# Side-chain requirements of a nanobody modelled against a Polynucleobacter cupin

A glutamate on a β-strand of the target, a cupin from Polynucleobacter, lay at the centre of the site examined here. Valines flanked it in the sequence, with an aspartate-bearing loop and a helix nearby. All structures and binding effects described below were predicted by computation, and none was measured experimentally.

Target sequence: MNTTQFIELLQQEGYPDPVEVRQTPNGSLGEHTHPFTVKALVIDGSIDITIQGNRKTYSIGDVFQLEFEEPHSESYGATGVIYLASRNH

Starting nanobody sequence: EVQVVESGGGLVQPGGSLRLSCAASGFSFSDYSATVGWYRQAPGNQHERVAIIFAAGITFYPDSVKGRFTISRDNAKNTGYLQMNSLKSEDTAVYYCATTIVDPSQNRKGYWGQGTQVTVSS

Folding the sequences together gives this model.
């Protein structure tokens, strides 16, 4: 999915415009939750999302989604990650 | 203290041009993944996005302004810009710059300026 398609998808689903997020090479965040849903498009590097012990890797052009208060952890690839993220409350 | 200040608005005839500036202070675009957007609001309407630029240089425009408006940024000057060409009366609105930064802990902070009036009239 390219950026234009992603922004149009967000509009169709009632998500606000995304913001750019950048994370460091080989960084991580431990298990946590959010009081909102997340939809994000990876535009550079990679991110691993682990939910209930199931790890999935997202690379350039991939979209990931987190549900309201969904417990998850994150780790970032060898070059870090840049993604465009929108939050819906 | 973080501030965002818009400038460059004014009265212009149809077909004219204006360049809006969005000066940020209290943080550096070079230190954060800053997303810069321009939004406008006419009386009685909701905010409409007219342009976004991400730190990676990707831009987005709605069809209503595509080909007429160009967003850009100068990270060294901590400033975003909106070049508005071929202006129409329908472009009359208060224009707001919004800057969103995300810190290393994934906390988001959004900053809006006070707005600058653009009036397109004969």
């Amino acid at each position: 999915m390219n950026t234009t398609q992603f922004i149009e998808l967000l509009q169709q689903e009632g998500y606000p415009d995304p913001v750019e997020v950048r994370q460091t090479p080989n960084g991580s965040l431990g298990e946590h939750t959010h009081p909102f849903t997340v939809k994000a498009l990876v535009i550079d590097g990679s991110i691993d999302i682990t939910i209930q012990g199931n790890r999935k890797t997202y690379s350039i052009g991939d979209v990931f989604q987190l549900e309201f208060e969904e417990p998850h952890s994150e780790s970032y690839g060898a070059t870090g990650v840049i993604y465009l993220a929108s939050r819906n409350h | 203290e973080v501030q965002v200040v818009e400038s460059g608005g004014g009265l212009v005839q149809p077909g004219g041009s204006l360049r809006l500036s969005c000066a940020a202070s209290g943080f550096s675009f070079s230190d954060y993944s800053a997303t810069v957007g321009w939004y406008r609001q006419a009386p009685g309407n909701q905010h409409e996005r007219v342009a976004i630029i991400f730190a990676a240089g990707i831009t987005f425009y709605p069809d209503s302004v595509k080909g007429r408006f160009t967003i850009s940024r100068d990270n060294a000057k901590n400033t975003g810009y909106l070049q508005m060409n071929s202006l129409k009366s329908e472009d009359t609105a208060v224009y707001y710059c919004a800057t969103t930064i995300v810190d290393p802990s994934q906390n988001r902070k959004g900053y809006w300026g006070q707005g600058t009036q653009v009036t397109v009239s004969s």

Residues are numbered sequentially along each chain, without an antibody numbering scheme. In the starting design, the binder's CDR1 and CDR2 loops met at the central glutamate, target E20. CDR2 also reached the helix, CDR3 lay against target V19, V21 and R87, and framework residues engaged target D17. Each subsequent design added one mutation to the running best.

## T35W

The CDR1 mutation T35W seemed to diminish predicted affinity greatly relative to the starting design. The threonine had rested against target V19 and formed a hydrogen bond to the backbone of target E20. The tryptophan could not be placed reliably, so its contacts were unknown. Its large ring may not have fitted so close to the strand, and the starting design remained the running best.

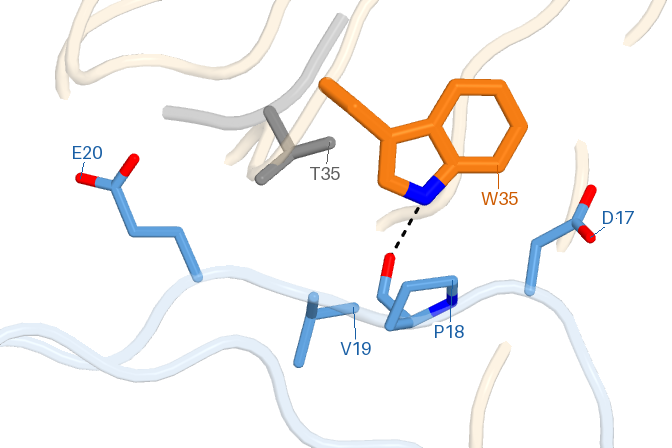
T35W is shown beside target D17, P18, V19 and E20, with the old side chain in gray, the new one in orange and target residues in blue. Dashes in these pictures mark polar contacts in a single prediction; some don't hold up in repeat predictions, and the text doesn't count them.

## R108W

Given R108W in CDR3, binding was expected to be much improved. The arginine had touched target V19 and R87 and hydrogen-bonded to the backbone of A85, but its positive charge sat close to that of R87. Tryptophan gave up the hydrogen bond and spread across target V19, V21, A85, S86 and R87.

Broader coverage and relief from charge repulsion plausibly both contributed. The gain came even though binder T35 and F54 lost contact with target V19, and binder Q106 with target L29. R108W was carried forward.

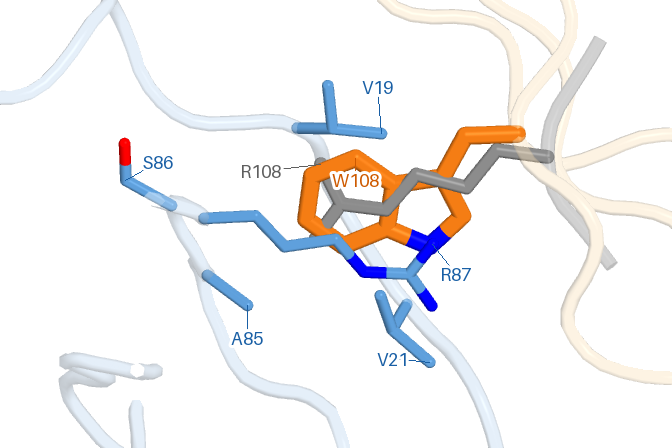
R108W is shown with target V19, V21, A85, S86 and R87.

## A55I

What A55I did, in essence, was sharply reduce predicted binding. This CDR2 position kept its backbone hydrogen bond to target E20, and isoleucine added contacts with target E20 and R22. These contacts alone did not explain the loss, although a bulky, β-branched side chain may have crowded the loop's close approach to the strand. Alanine was retained.

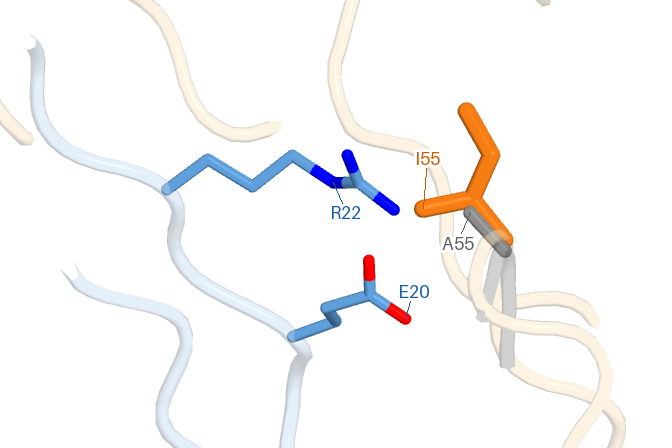
A55I is shown with target E20 and R22.

## S33T

The S33T mutant looked like an improvement in the predictions. In the running best, this CDR1 serine had hydrogen-bonded to target E20 and touched target R22. Threonine lay against both residues without that hydrogen bond. Its extra methyl group may have supplied packing worth more than a polar interaction for which water could compete. S33T joined R108W in the running best.

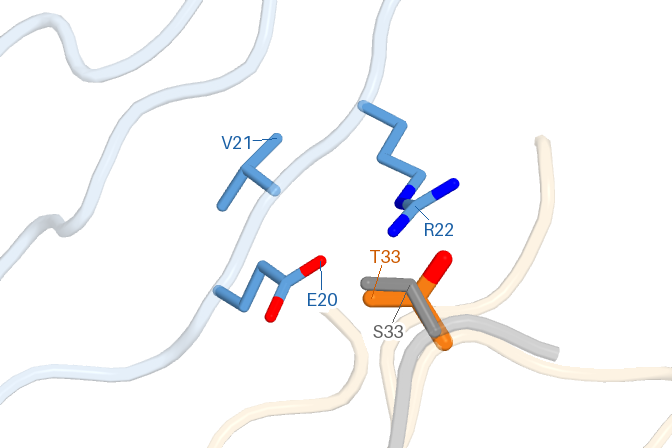
S33T is shown with target E20, V21 and R22.

## F54Y

The F54Y variant was predicted to bind far more weakly than the running best. The CDR2 phenylalanine had nestled among target I7, P18, E20 and L84, where helix and strands met. Tyrosine gained a hydrogen bond to the backbone of target P18 and contact with V19, but lost I7. The hydrogen bond between binder R49 and target Q11 also disappeared. Accommodating the hydroxyl probably displaced the ring from a largely hydrophobic seat, and the mutation was not kept.

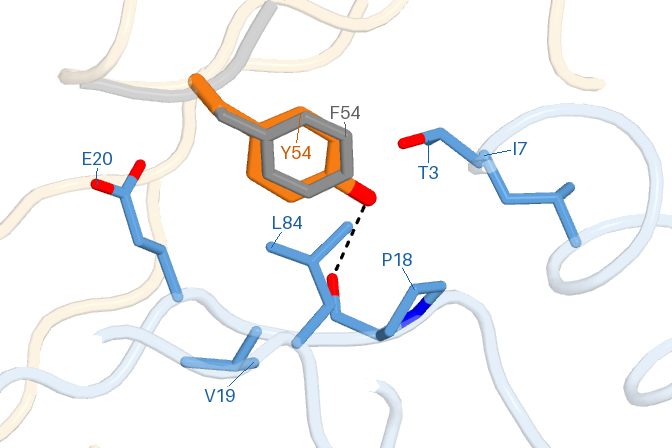
F54Y is shown with target T3, I7, P18, V19, E20 and L84.

## V102L

Computed affinity following V102L turned out much lower. The CDR3 valine had only grazed target V19, E20 and V21, whereas leucine settled against V21. This firmer contact offered no clear reason for the decline. One possibility was that the shorter, β-branched valine better supported the shape of the loop. The running best kept V102.

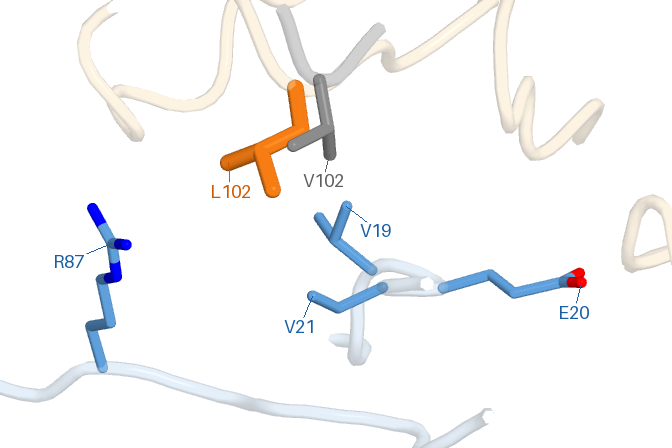
V102L is shown with target V19, E20, V21 and R87.

## T33Y

T33Y seemed to leave predicted affinity essentially intact. Tyrosine preserved the threonine's contact with target R22 but not that with target E20. Aromatic rings often lie favorably against arginine, which may have offset the loss. Position 33 thus appeared to accept quite different side chains with more packing surface than serine. Threonine stayed in the running best.

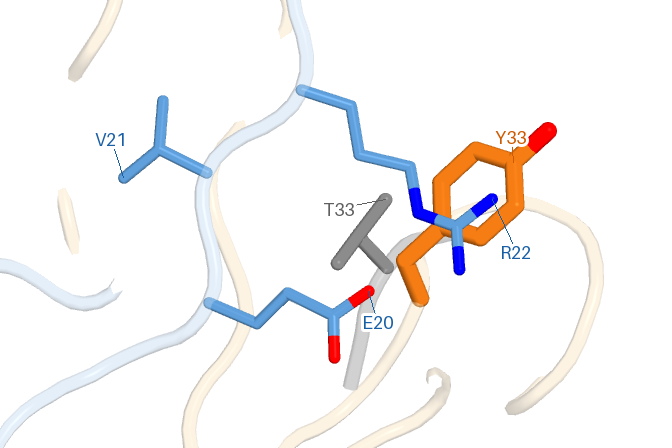
T33Y is shown with target E20, V21 and R22.

## W108E

With W108E, the expectation was for greatly diminished binding. Glutamate formed a salt bridge with target R87 but gave up the tryptophan's contacts with target V19, V21, A85 and S86. Elsewhere, binder F60 gained contact with target E8, and binder V102 with target V19 and V21. Neither these additions nor the complementary charge appeared able to replace the broad indole surface, and tryptophan was retained.

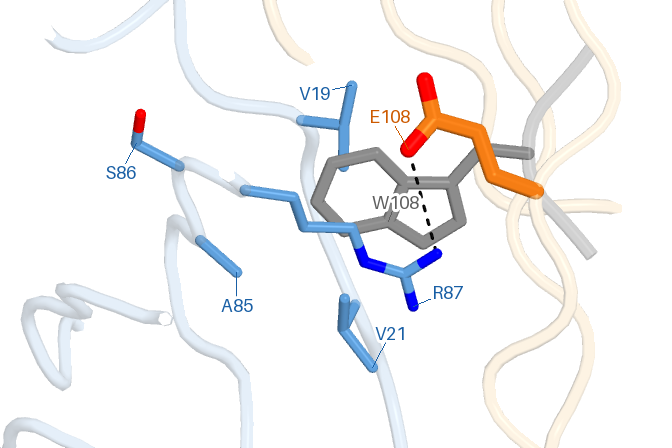
W108E is shown with target V19, V21, A85, S86 and R87.

## G110K

The effect of G110K was to leave modelled binding much as it was. Neither glycine nor lysine made lasting contact with the target from this CDR3 position. The added length and charge presumably fell outside the interface, and the mutation was not carried forward.

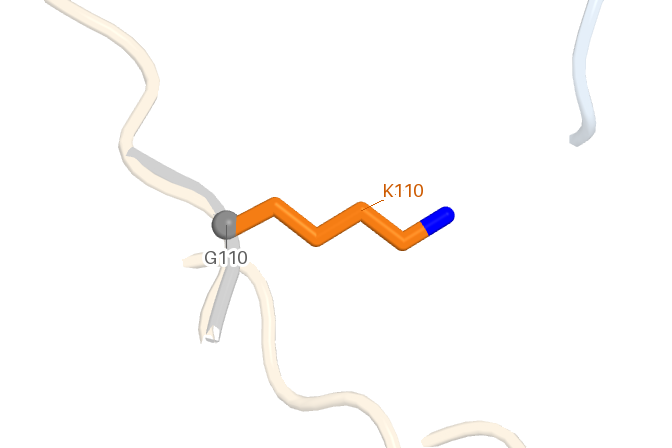
G110K is shown with no target residue near enough to be drawn.

## W108R

The W108R mutant, which restored the starting residue, looked like a large step backward in predicted binding. Arginine recovered its hydrogen bond to the backbone of target A85, but its packing shrank to target V19 and R87, and the like charges were neighbours again. The preference for tryptophan therefore held with threonine at binder position 33, as it had with serine. The running best was unchanged.

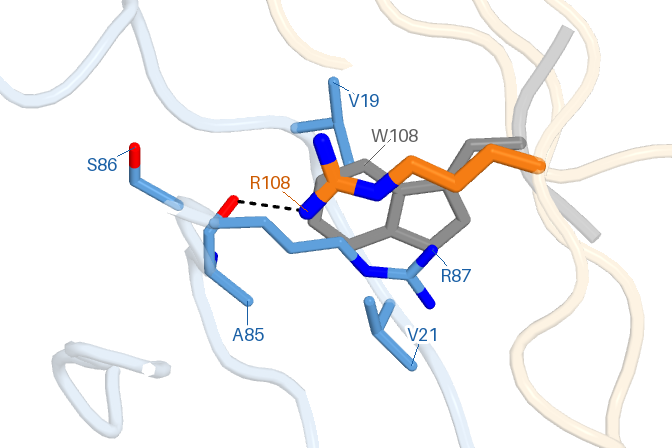
W108R is shown with target V19, V21, A85, S86 and R87.

## I52L

The I52L variant was expected to bind about as well as the running best. At this CDR2 position, both isomers leaned against target D17. The contact seemed indifferent to where the aliphatic chain branched, perhaps because binder Y39 and R49 supplied the specific polar interactions with that aspartate. Isoleucine was kept.

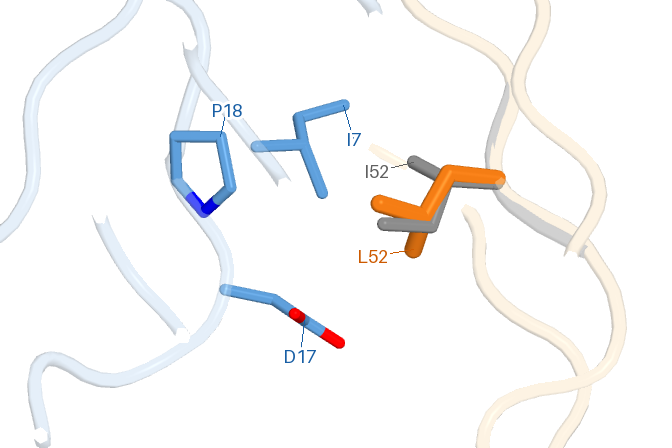
I52L is shown with target I7, D17 and P18.

## W108D

Predicted affinity after W108D proved far lower. Like glutamate, aspartate paired with target R87 while abandoning target V19, V21, A85 and S86, and binder F60 again picked up target E8. Side chains of either charge had now fared much worse than tryptophan, suggesting that coverage of this patch mattered beyond the mere removal of repulsion. W108 remained in place.

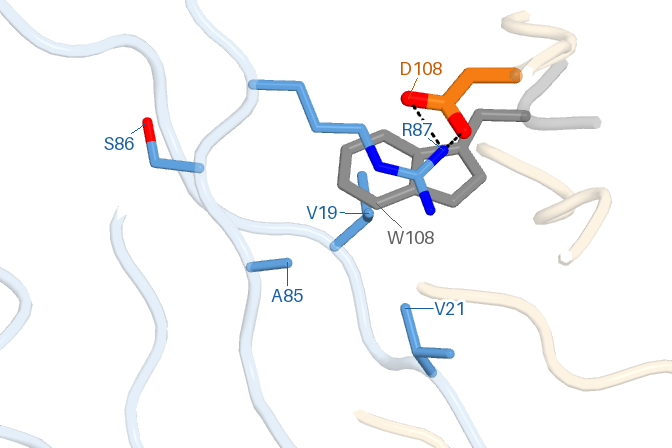
W108D is shown with target V19, V21, A85, S86 and R87.

## A56R

A56R in CDR2 appeared to diminish computed affinity. Arginine preserved the backbone hydrogen bond to target E20, extended along target E20, D44 and I82, and formed a salt bridge with D44. The new contacts did not account for the decline. The cost of ordering a long, charged side chain and stripping away its water may have exceeded their benefit. The mutation was set aside.

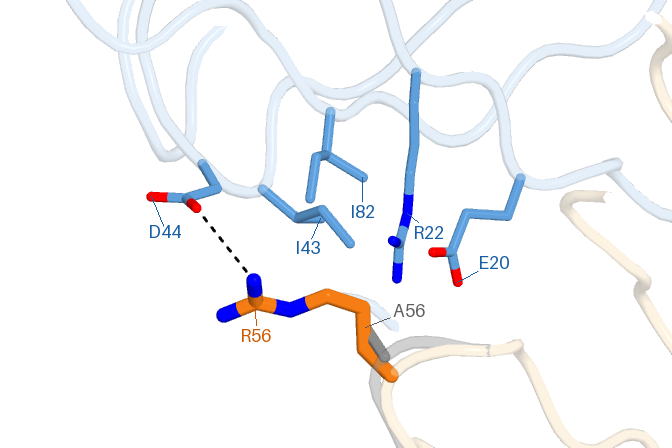
A56R is shown with target E20, R22, I43, D44 and I82.

## F54W

Given F54W, weaker binding was expected. Tryptophan kept the phenylalanine's contacts with target I7, P18, E20 and L84, reached T3, and hydrogen-bonded to the backbone of P18. The penalty was smaller than with tyrosine, possibly because contact with I7 survived. Both results suggested a pocket better matched to a plain phenyl ring than to a larger side chain bearing a hydrogen-bond donor. Phenylalanine was retained.

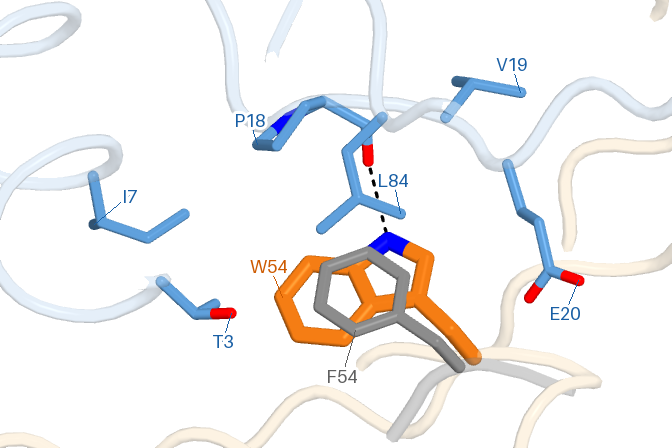
F54W is shown with target T3, I7, P18, V19, E20 and L84.

## A56S

What A56S did was boost predicted binding. Serine maintained the alanine's backbone hydrogen bond to target E20 and added a side-chain hydrogen bond to the same residue. Unlike arginine, it could probably reinforce this anchor with little added bulk or loss of flexibility. A56S was incorporated into the running best.

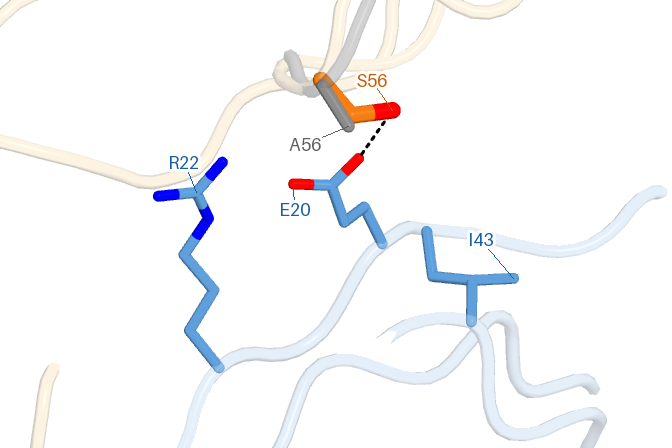
A56S is shown with target E20, R22 and I43.

## T100V

The T100V mutant looked neither better nor worse in the predictions. Threonine and valine are similar in shape, and both rested on target V19 from this CDR3 position. The hydroxyl therefore appeared dispensable, but with no gain from its removal, threonine was kept.

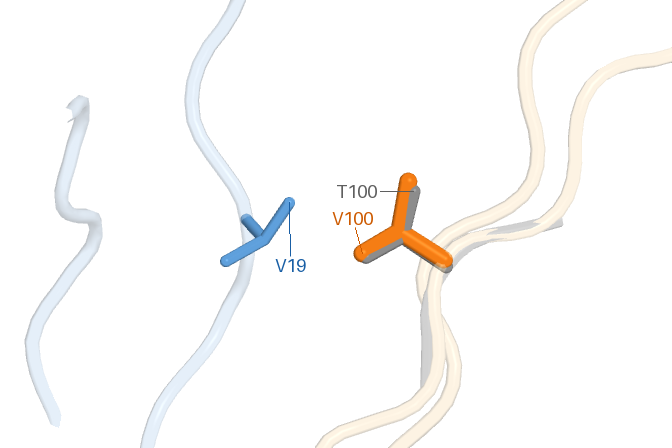
T100V is shown with target V19.

## The final design

The best design overall combined S33T, A56S and R108W. It was predicted to bind far better than the starting nanobody, and its interface was modelled with confidence.

Final nanobody sequence: EVQVVESGGGLVQPGGSLRLSCAASGFSFSDYTATVGWYRQAPGNQHERVAIIFASGITFYPDSVKGRFTISRDNAKNTGYLQMNSLKSEDTAVYYCATTIVDPSQNWKGYWGQGTQVTVSS

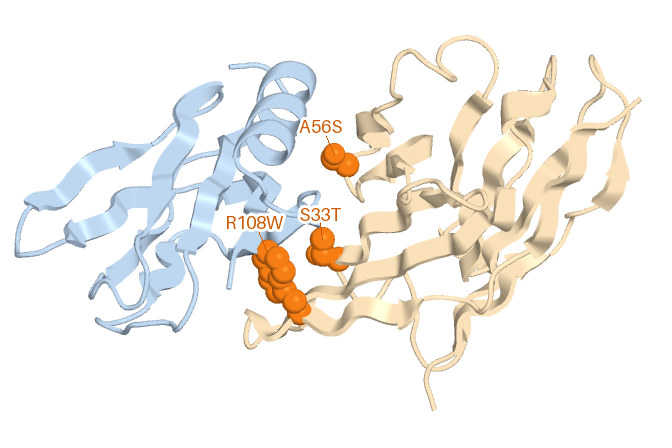
The whole final complex is shown with the target in pale blue, the binder in pale orange and the side chains changed by S33T, A56S and R108W as orange spheres.

## What the target wants from a binder

The predictions favored aromatic side chains matched to their patches: tryptophan at binder position 108, across target V19, V21 and A85 to R87, and phenylalanine at 54, among target I7, P18 and L84. Around target E20 they favored small residues making backbone or hydroxyl hydrogen bonds, namely binder T35, A55 and S56. Binder position 33, beside target R22, was served about equally by threonine and tyrosine.

Binder Y39 and R49 held target D17, I58 and F60 covered the helix, and Q106 made a backbone hydrogen bond to target R87, although none of these positions was varied. Conservative exchanges at binder positions 52 and 100 were tolerated, as was lysine at 110.

The changes to avoid, on these predictions, were large side chains at binder positions 35, 55 and 56, leucine at 102, tyrosine or tryptophan at 54, and a charge of either sign at 108. A new salt bridge or hydrogen bond did not by itself signal stronger predicted binding. The favored binder covered the hydrophobic patches closely and met the central glutamate with compact side chains.